User: The target is a bacterial thioesterase, possibly a single domain of it. Its site combines a strand edge with a neighboring helical surface, and the binder is a 90-residue minibinder.

Target sequence: MKPQMPTVENVVELPALITRSIPPEWEDHNGHVNIQHYMELYCEAGWPMMAQIGLDENYFKNRRCGFFDLEHHLFYLAEIHVEDHVSVHSRLLGTSPKRFHGMMFVVNQSRQLLASTLEFITSGADLTTRRTAIYPDDVAFVLGNLVSKHARLTWPAPACGVMSP

Starting design: SYYNVFQRYSLEMQFGDNNRMSLNISPLDEDSLRAEIDITETDDDEDHTGTFILQQTYTDDGVETKELSAEKDEYVDFDAANILDLFVYF

The predicted pose of the binder on its target:
Amino acid sequence: MKPQMPTVENVVELPALITRSIPPEWEDHNGHVNIQHYMELYCEAGWPMMAQIGLDENYFKNRRCGFFDLEHHLFYLAEIHVEDHVSVHSRLLGTSPKRFHGMMFVVNQSRQLLASTLEFITSGADLTTRRTAIYPDDVAFVLGNLVSKHARLTWPAPACGVMSP
Amino acid sequence: SYYNVFQRYSLEMQFGDNNRMSLNISPLDEDSLRAEIDITETDDDEDHTGTFILQQTYTDDGVETKELSAEKDEYVDFDAANILDLFVYF
């Protein structure tokens, strides 16, 4: 079911992972920015989010660890338009030995609207065996700290209610 | 990335009150996956639905996507193969 959405004031309590303007090439012939480009924003934000928890280039190349995206749930709530300034924010919700649960938010700063939410479950992975794997202790520690930090926010995360780590 | 052929993946998208798309990806064999895309669009209190089955095969020359079936209302115009191309997570 559709959860109660936070306000822009709520979401911007979280630091922005990226901030950018919407380029003209994202507009289709009907004058709309297609929902595919919201996925591009989430992809761009995904790298700084993963880097915060230690899932960076060294993690992949030298430690031979990675991640699998297992579940996504997206809401498209409001349009974005060419030259709008948008930001993407993340909030981690929970962890288990092999998984973490979180959300990302696209905020249209130019219009003061919450444009989209993305709820996700991501698993740790061993790139040598190509199987899911328990997070190394350093990553698990950072994940736990971020979840605890984000749990101090007073507004409820708009989780769909059927996803868990 | 070939890592995604070894793990199931599910996606739900919701836009508007009654418009949704789901994507479910499962491994088929060691270098291919099967994807099912289901869409529902509501217009004037009438639902229009489609189900698309695709196979994506990873070869030395790249990724080949083949639509295996499409079961849809005649008004549904949907390019399921292009939807798979949007997911940079794969």

How do they fit together?

Reply: All structures and binding effects here are computed, not measured. The binder's first strand, residues 9 to 15, pairs with the target's strand from L70 to Y76. Its first helix lies by target F68 and R130, and its second meets target Q36 and M39. Each variant is compared with the parent, the best design up to that point.

User: Binder V88, in the second helix, has no stable contact with the target. What does V88L do?

Reply: Predicted affinity is about the same, so the parent stays. Leucine also makes no lasting contact. Elsewhere, binder G16 gains a backbone hydrogen bond to target Y76 and binder D17 a salt bridge to target K2, without evident benefit.

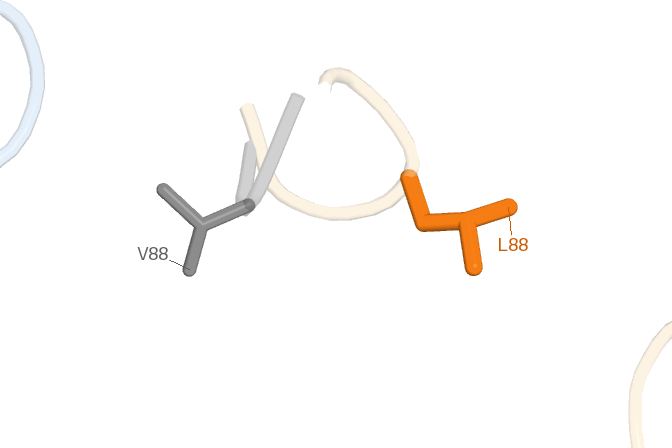
V88L, with the old binder overlaid on the new pose and no target residue near enough to draw; close-ups show old side chains in gray, new ones in orange and target residues in blue. In every panel, a dashed line is a polar contact in that particular model; a bond that most other predictions lack is treated as absent in the text.

User: L11, on the binder's first strand, rests against target H72 and L74. What about L11Q?

Reply: Predicted binding is far weaker, and no reliable bound arrangement emerges. A polar amide probably suits this hydrophobic spot poorly.

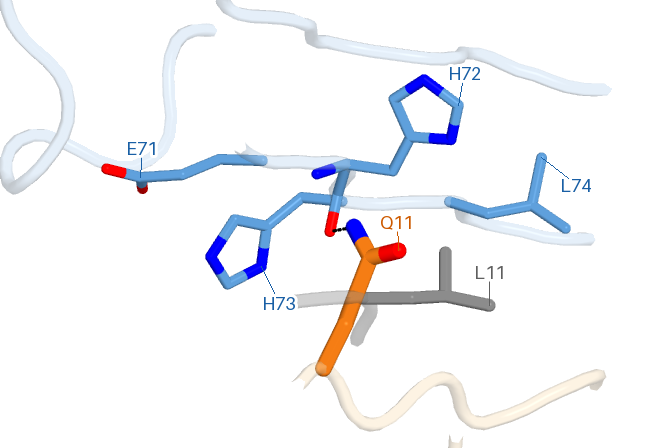
L11Q beside target E71, H72, H73 and L74.

User: N4, in the binder's first helix, only grazes target F68. How does N4R fare?

Reply: It outperforms in silico and becomes the parent. Arginine brushes target D69 instead. A long, positive side chain may suit that acidic neighborhood, although so light a contact is thin evidence.

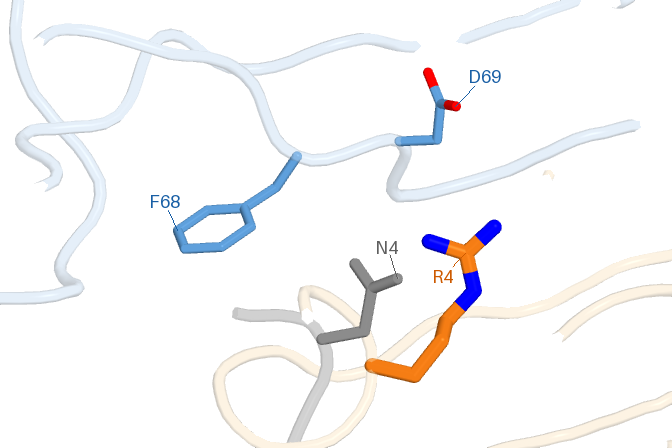
N4R with target F68 and D69.

User: Binder M13, on the strand, lies against target I35 and L74, while E30, in a loop, has no regular contact. What happens with M13E and E30D together?

Reply: The pair is predicted to destabilize the complex severely, leaving the binder's placement uncertain. Putting a charge between hydrophobic side chains is the likelier cause, but E30D is not tested separately.

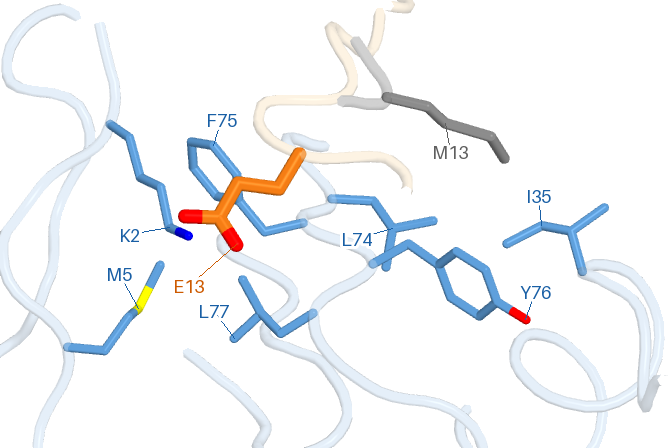
M13E, overlaid on the earlier design's pose, near target I35, L74, F75 and Y76.

User: Binder R4 brushes target D69. On the strand, E12 makes backbone hydrogen bonds to target H72 and L74 and leans on H73. What about R4Q with E12D?

Reply: Predicted affinity is lower, and the pair is dropped. Glutamine has no consistent contact, whereas aspartate keeps those of E12, and binder Y9 now touches target E71. Losing the arginine may be responsible, though aspartate is also a poor strand former.

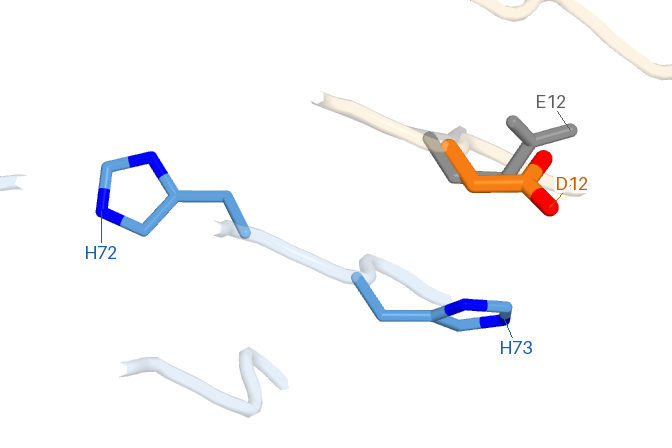
E12D next to target H72 and H73.

User: Binder Q14 hydrogen-bonds to target H73, rests on F75 and pairs with the backbone of L74 and Y76. What if Q14H is combined with E12T, at the neighboring position over target H73?

Reply: Predicted binding is stronger, and both mutations are carried forward. T12 keeps the contacts of E12, while H14 keeps those of Q14 and also packs against target H73. Binder F6 loses touch with target F68, and binder Y9 with target D69. Threonine's preference for strands and the histidine ring's added packing could each help.

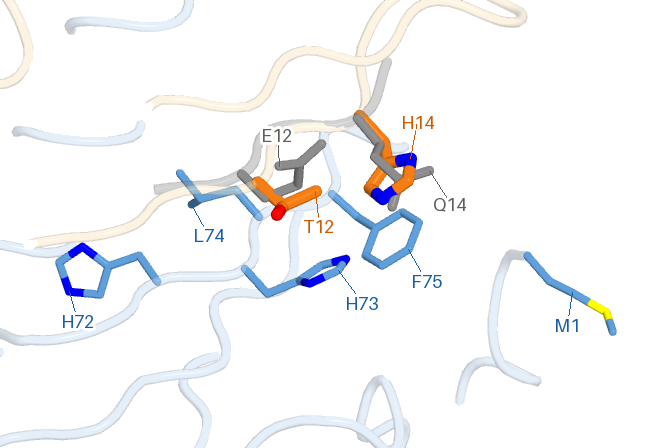
Q14H and E12T along target H72, H73, L74 and F75.

User: N82, in the binder's second helix, makes no lasting contact with the target. What does N82K do?

Reply: It is predicted to stabilize the complex and joins the parent. Lysine makes no lasting contact either, so the interface does not explain the gain. It may simply favor the helix more than asparagine does.

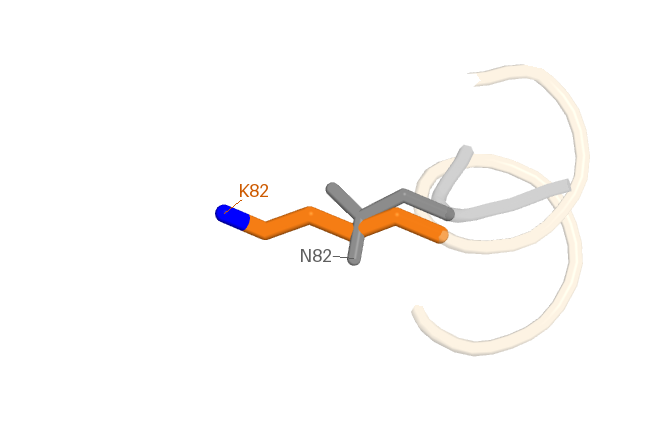
N82K, with no target residue close enough to be drawn.

User: In this parent's first helix, Y3 sits on target F68, and R4 now hydrogen-bonds to the backbone of target D69. How do Y3F and R4H fare together?

Reply: They underperform in silico, so neither is kept. F3 touches target F68 and L127, but H4 only skims D69. At the far end, binder F90 trades target Y42, H72 and L118 for E40. The lost hydrogen bond is a plausible cause, though Y3F may contribute.

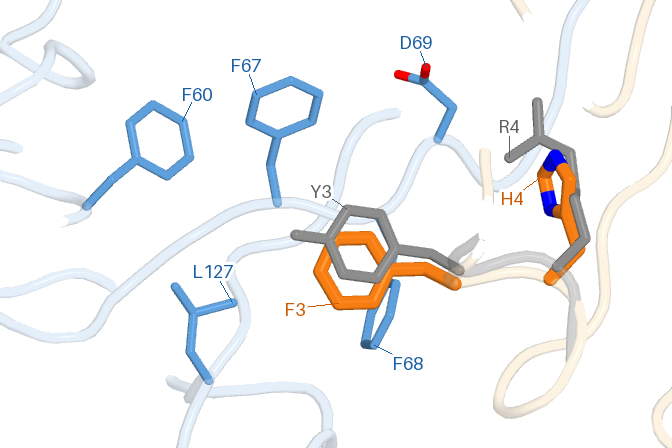
Y3F and R4H near target F67, F68, D69 and L127.

User: And R4S alone, at the position that bonds to the target's D69 backbone?

Reply: Predicted affinity is lower, and arginine stays. Serine makes no stable contact, binder M13 loses target L74, and binder F90 loses target L118. This single mutation supports the inference that arginine's reach, and perhaps its charge, matter here.

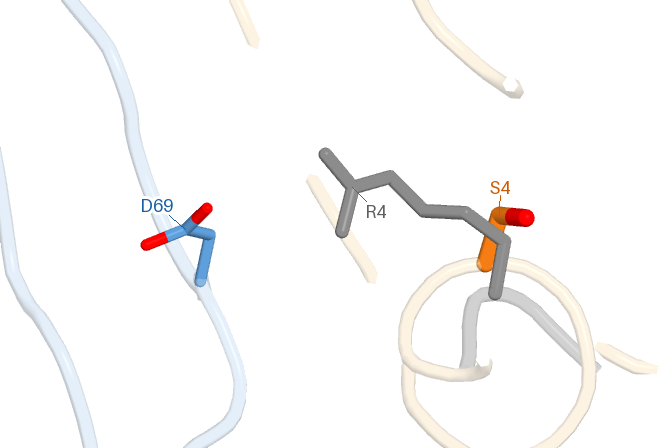
R4S with target D69.

User: Binder L11 lies on target H72 and L74, and T12 pairs with their backbone while touching H73. What about L11F with T12Q?

Reply: Predicted binding is weaker, so the parent is unchanged. Both new residues keep those contacts, but binder R4 loses its hydrogen bond, binder F87 leaves target M39, and binder F90 leaves target Y42. The bulkier ring may shift the binder, or glutamine may support the strand less well than threonine.

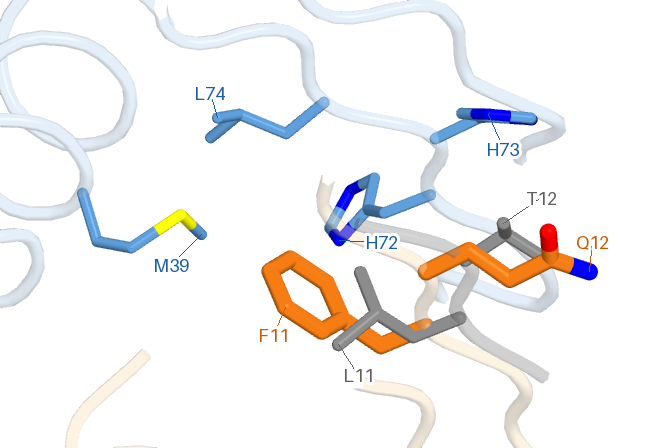
T12Q and L11F near target M39, H72, H73 and L74.

User: F6, in the binder's first helix, contacts target F68 and R130 in the current parent. What does F6I do?

Reply: Predicted affinity is much lower, and F6 is retained. Isoleucine holds neither contact, and binder Y3 and R4 lose their hold on target F68 and D69. A short, branched side chain probably cannot span this site, and the rest of the helix seems to loosen with it.

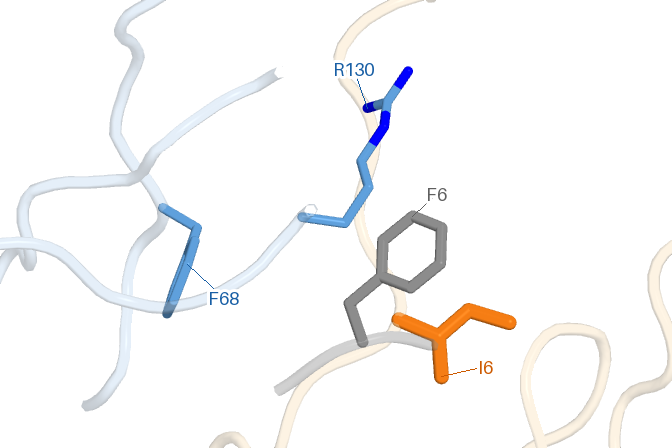
F6I with target F68 and R130.

User: Q7, in the binder loop after that helix, also leans on target F68. How about Q7R?

Reply: It underperforms badly in silico and is discarded. Arginine still touches target F68, but binder R4 loses its hydrogen bond, binder F6 loses target R130, and binder F90 loses target Y42. A positive charge near target R130 and R131 may be repelled.

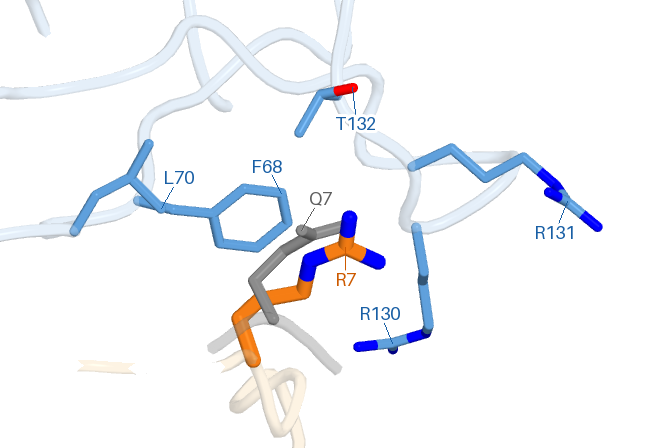
Q7R near target F68, L70, R130, R131 and T132.

User: On the binder's strand, Y9 packs against target L70 and H72 and hydrogen-bonds to H72, while L11 covers target H72 and L74. What happens with Y9F and L11D?

Reply: The pair is predicted to destabilize the complex greatly, and no dependable binding mode remains. As with L11Q, a polar residue at 11 could be enough to explain this, so the cost of removing the tyrosine hydroxyl is unknown.

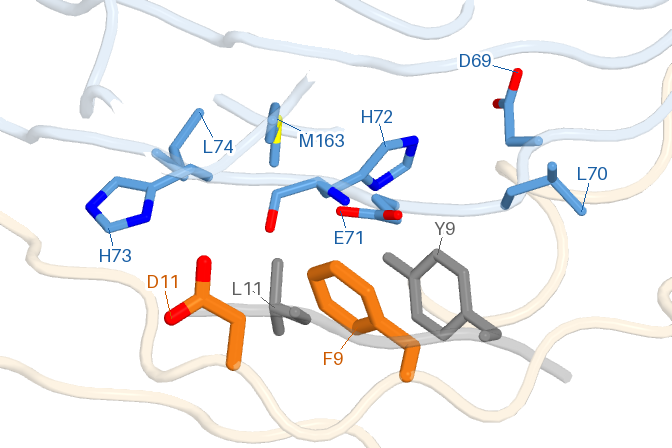
Y9F and L11D along target L70, E71, H72, H73 and L74.

User: Binder F6 bridges target F68 and R130, and F87, in the second helix, rests on target M39. What about F6W with F87V?

Reply: Predicted binding is essentially unchanged, and the parent stands. Tryptophan keeps both contacts, while valine only grazes M39. Position 6 seems to accept a larger ring, and 87 a smaller hydrophobic residue, although opposite effects could be cancelling.

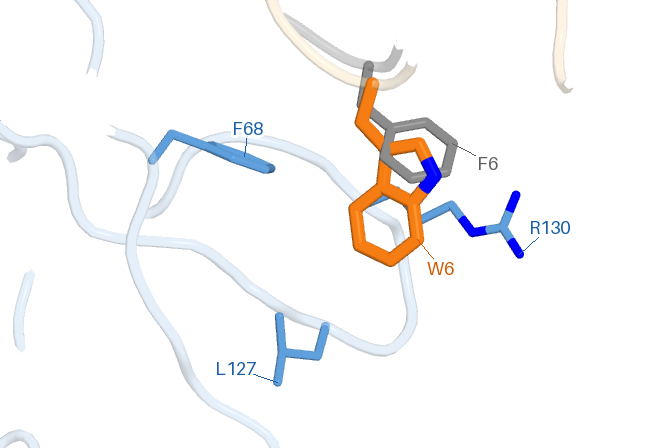
F6W with target F68, L127 and R130.

User: Binder Y3 and F6 both touch target F68, and F6 also meets R130. How do Y3K and F6E fare?

Reply: Predicted affinity is lower, and both aromatic residues stay. Lysine has no regular contact. Glutamate still touches target F68 and forms a salt bridge with R130, but binder R4 loses its hydrogen bond, and binder M13 and F90 also shed contacts. The salt bridge apparently does not make up for removing both rings.

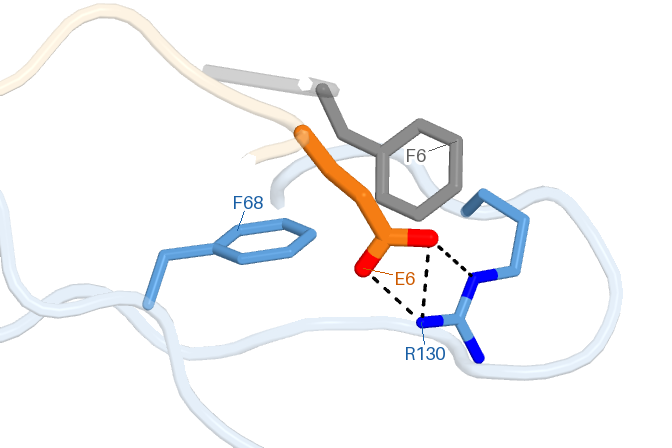
F6E with target F68 and R130.

User: F90, at the binder's C terminus, nestles among target M39, Y42, C43, H72 and L118. What does F90L do?

Reply: It is predicted to destabilize the complex, so phenylalanine remains. Leucine reaches only target M39 and C43. It is probably too small to fill the pocket that the ring occupies.

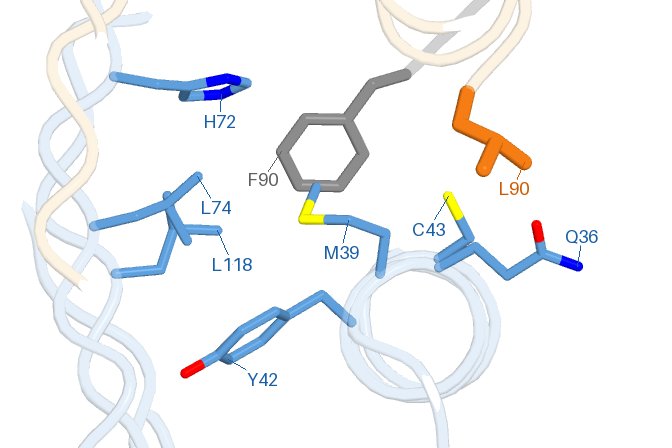
F90L amid target M39, Y42, C43, H72 and L118.

User: What about F87Y, where the binder's ring lies on target M39?

Reply: Predicted binding is weaker, and the mutation is not adopted. Tyrosine keeps that contact, but binder M13 loses target I35, and binder F90 loses target Y42 and L118. The added hydroxyl may fit poorly in this hydrophobic cluster and displace its neighbors.

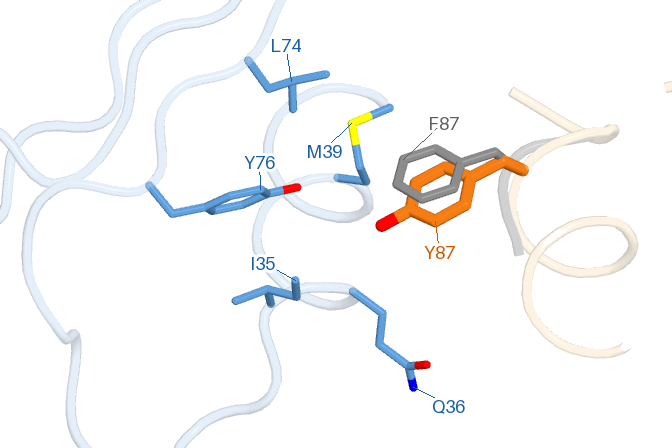
F87Y near target I35, Q36, M39, L74 and Y76.

User: Binder Y9 contacts target L70 and H72, with a hydrogen bond to the latter. T12 pairs with the backbone of target H72 and L74 and touches H73. What about Y9M with T12W?

Reply: This variant falls far below the parent in predicted affinity, with no trustworthy placement on the target. Methionine gives up the ring and hydroxyl, and tryptophan may crowd target H73, but their effects cannot be separated.

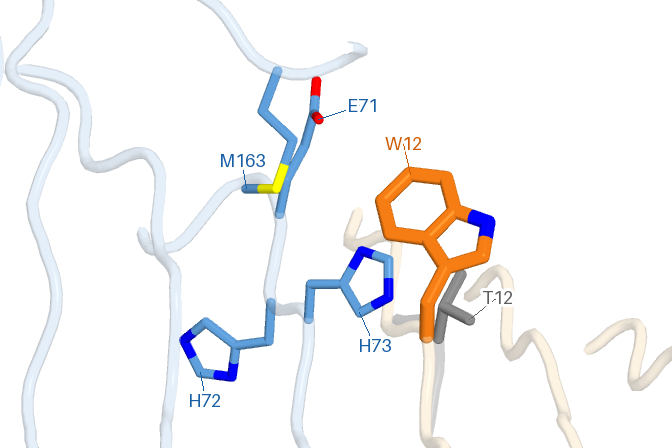
T12W near target E71, H72, H73 and M163.

User: Which design comes out best overall, and what does this target want from a binder?

Reply: The best design carries N4R, E12T, Q14H and N82K. Its predicted binding is far stronger than the starting design's, and its interface is modelled with confidence.

Final design: SYYRVFQRYSLTMHFGDNNRMSLNISPLDEDSLRAEIDITETDDDEDHTGTFILQQTYTDDGVETKELSAEKDEYVDFDAAKILDLFVYF

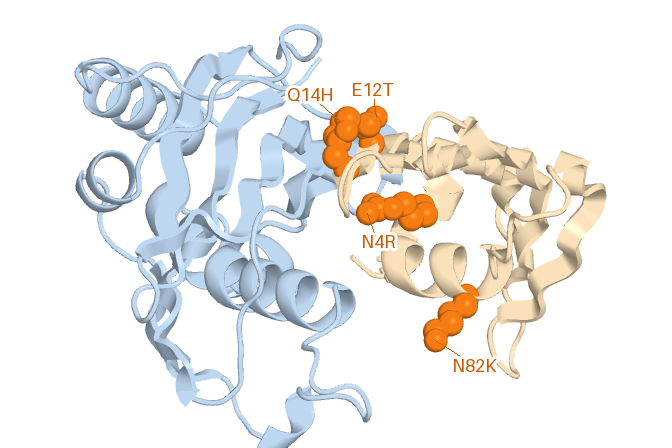
The final complex, with the target in pale blue, the binder in pale orange and the side chains that differ from the start as orange spheres.

The predictions favor a binder strand that pairs through the backbone of residues 10, 12 and 14 with target L70, H72, L74 and Y76. Binder L11 and M13 supply hydrophobic packing around target L74, and Y9 contacts target L70 and H72, though its own contribution is never isolated. On the strand's other face, T12 and H14 are favored as a pair over target H73 and F75.

In the binder's first helix, the predictions favor arginine at 4 near target D69 and an aromatic ring at 6 against target F68 and R130, with Y3 and Q7 also on F68. At the other end, they favor phenylalanine at 90 in the pocket by target M39, Y42 and L118, and a nonpolar residue at 87. Lysine is preferred at 82, for reasons the contacts do not show.

They argue against polar or charged residues at binder position 11 and probably 13, serine at 4, isoleucine at 6, arginine at 7, tyrosine at 87 and leucine at 90.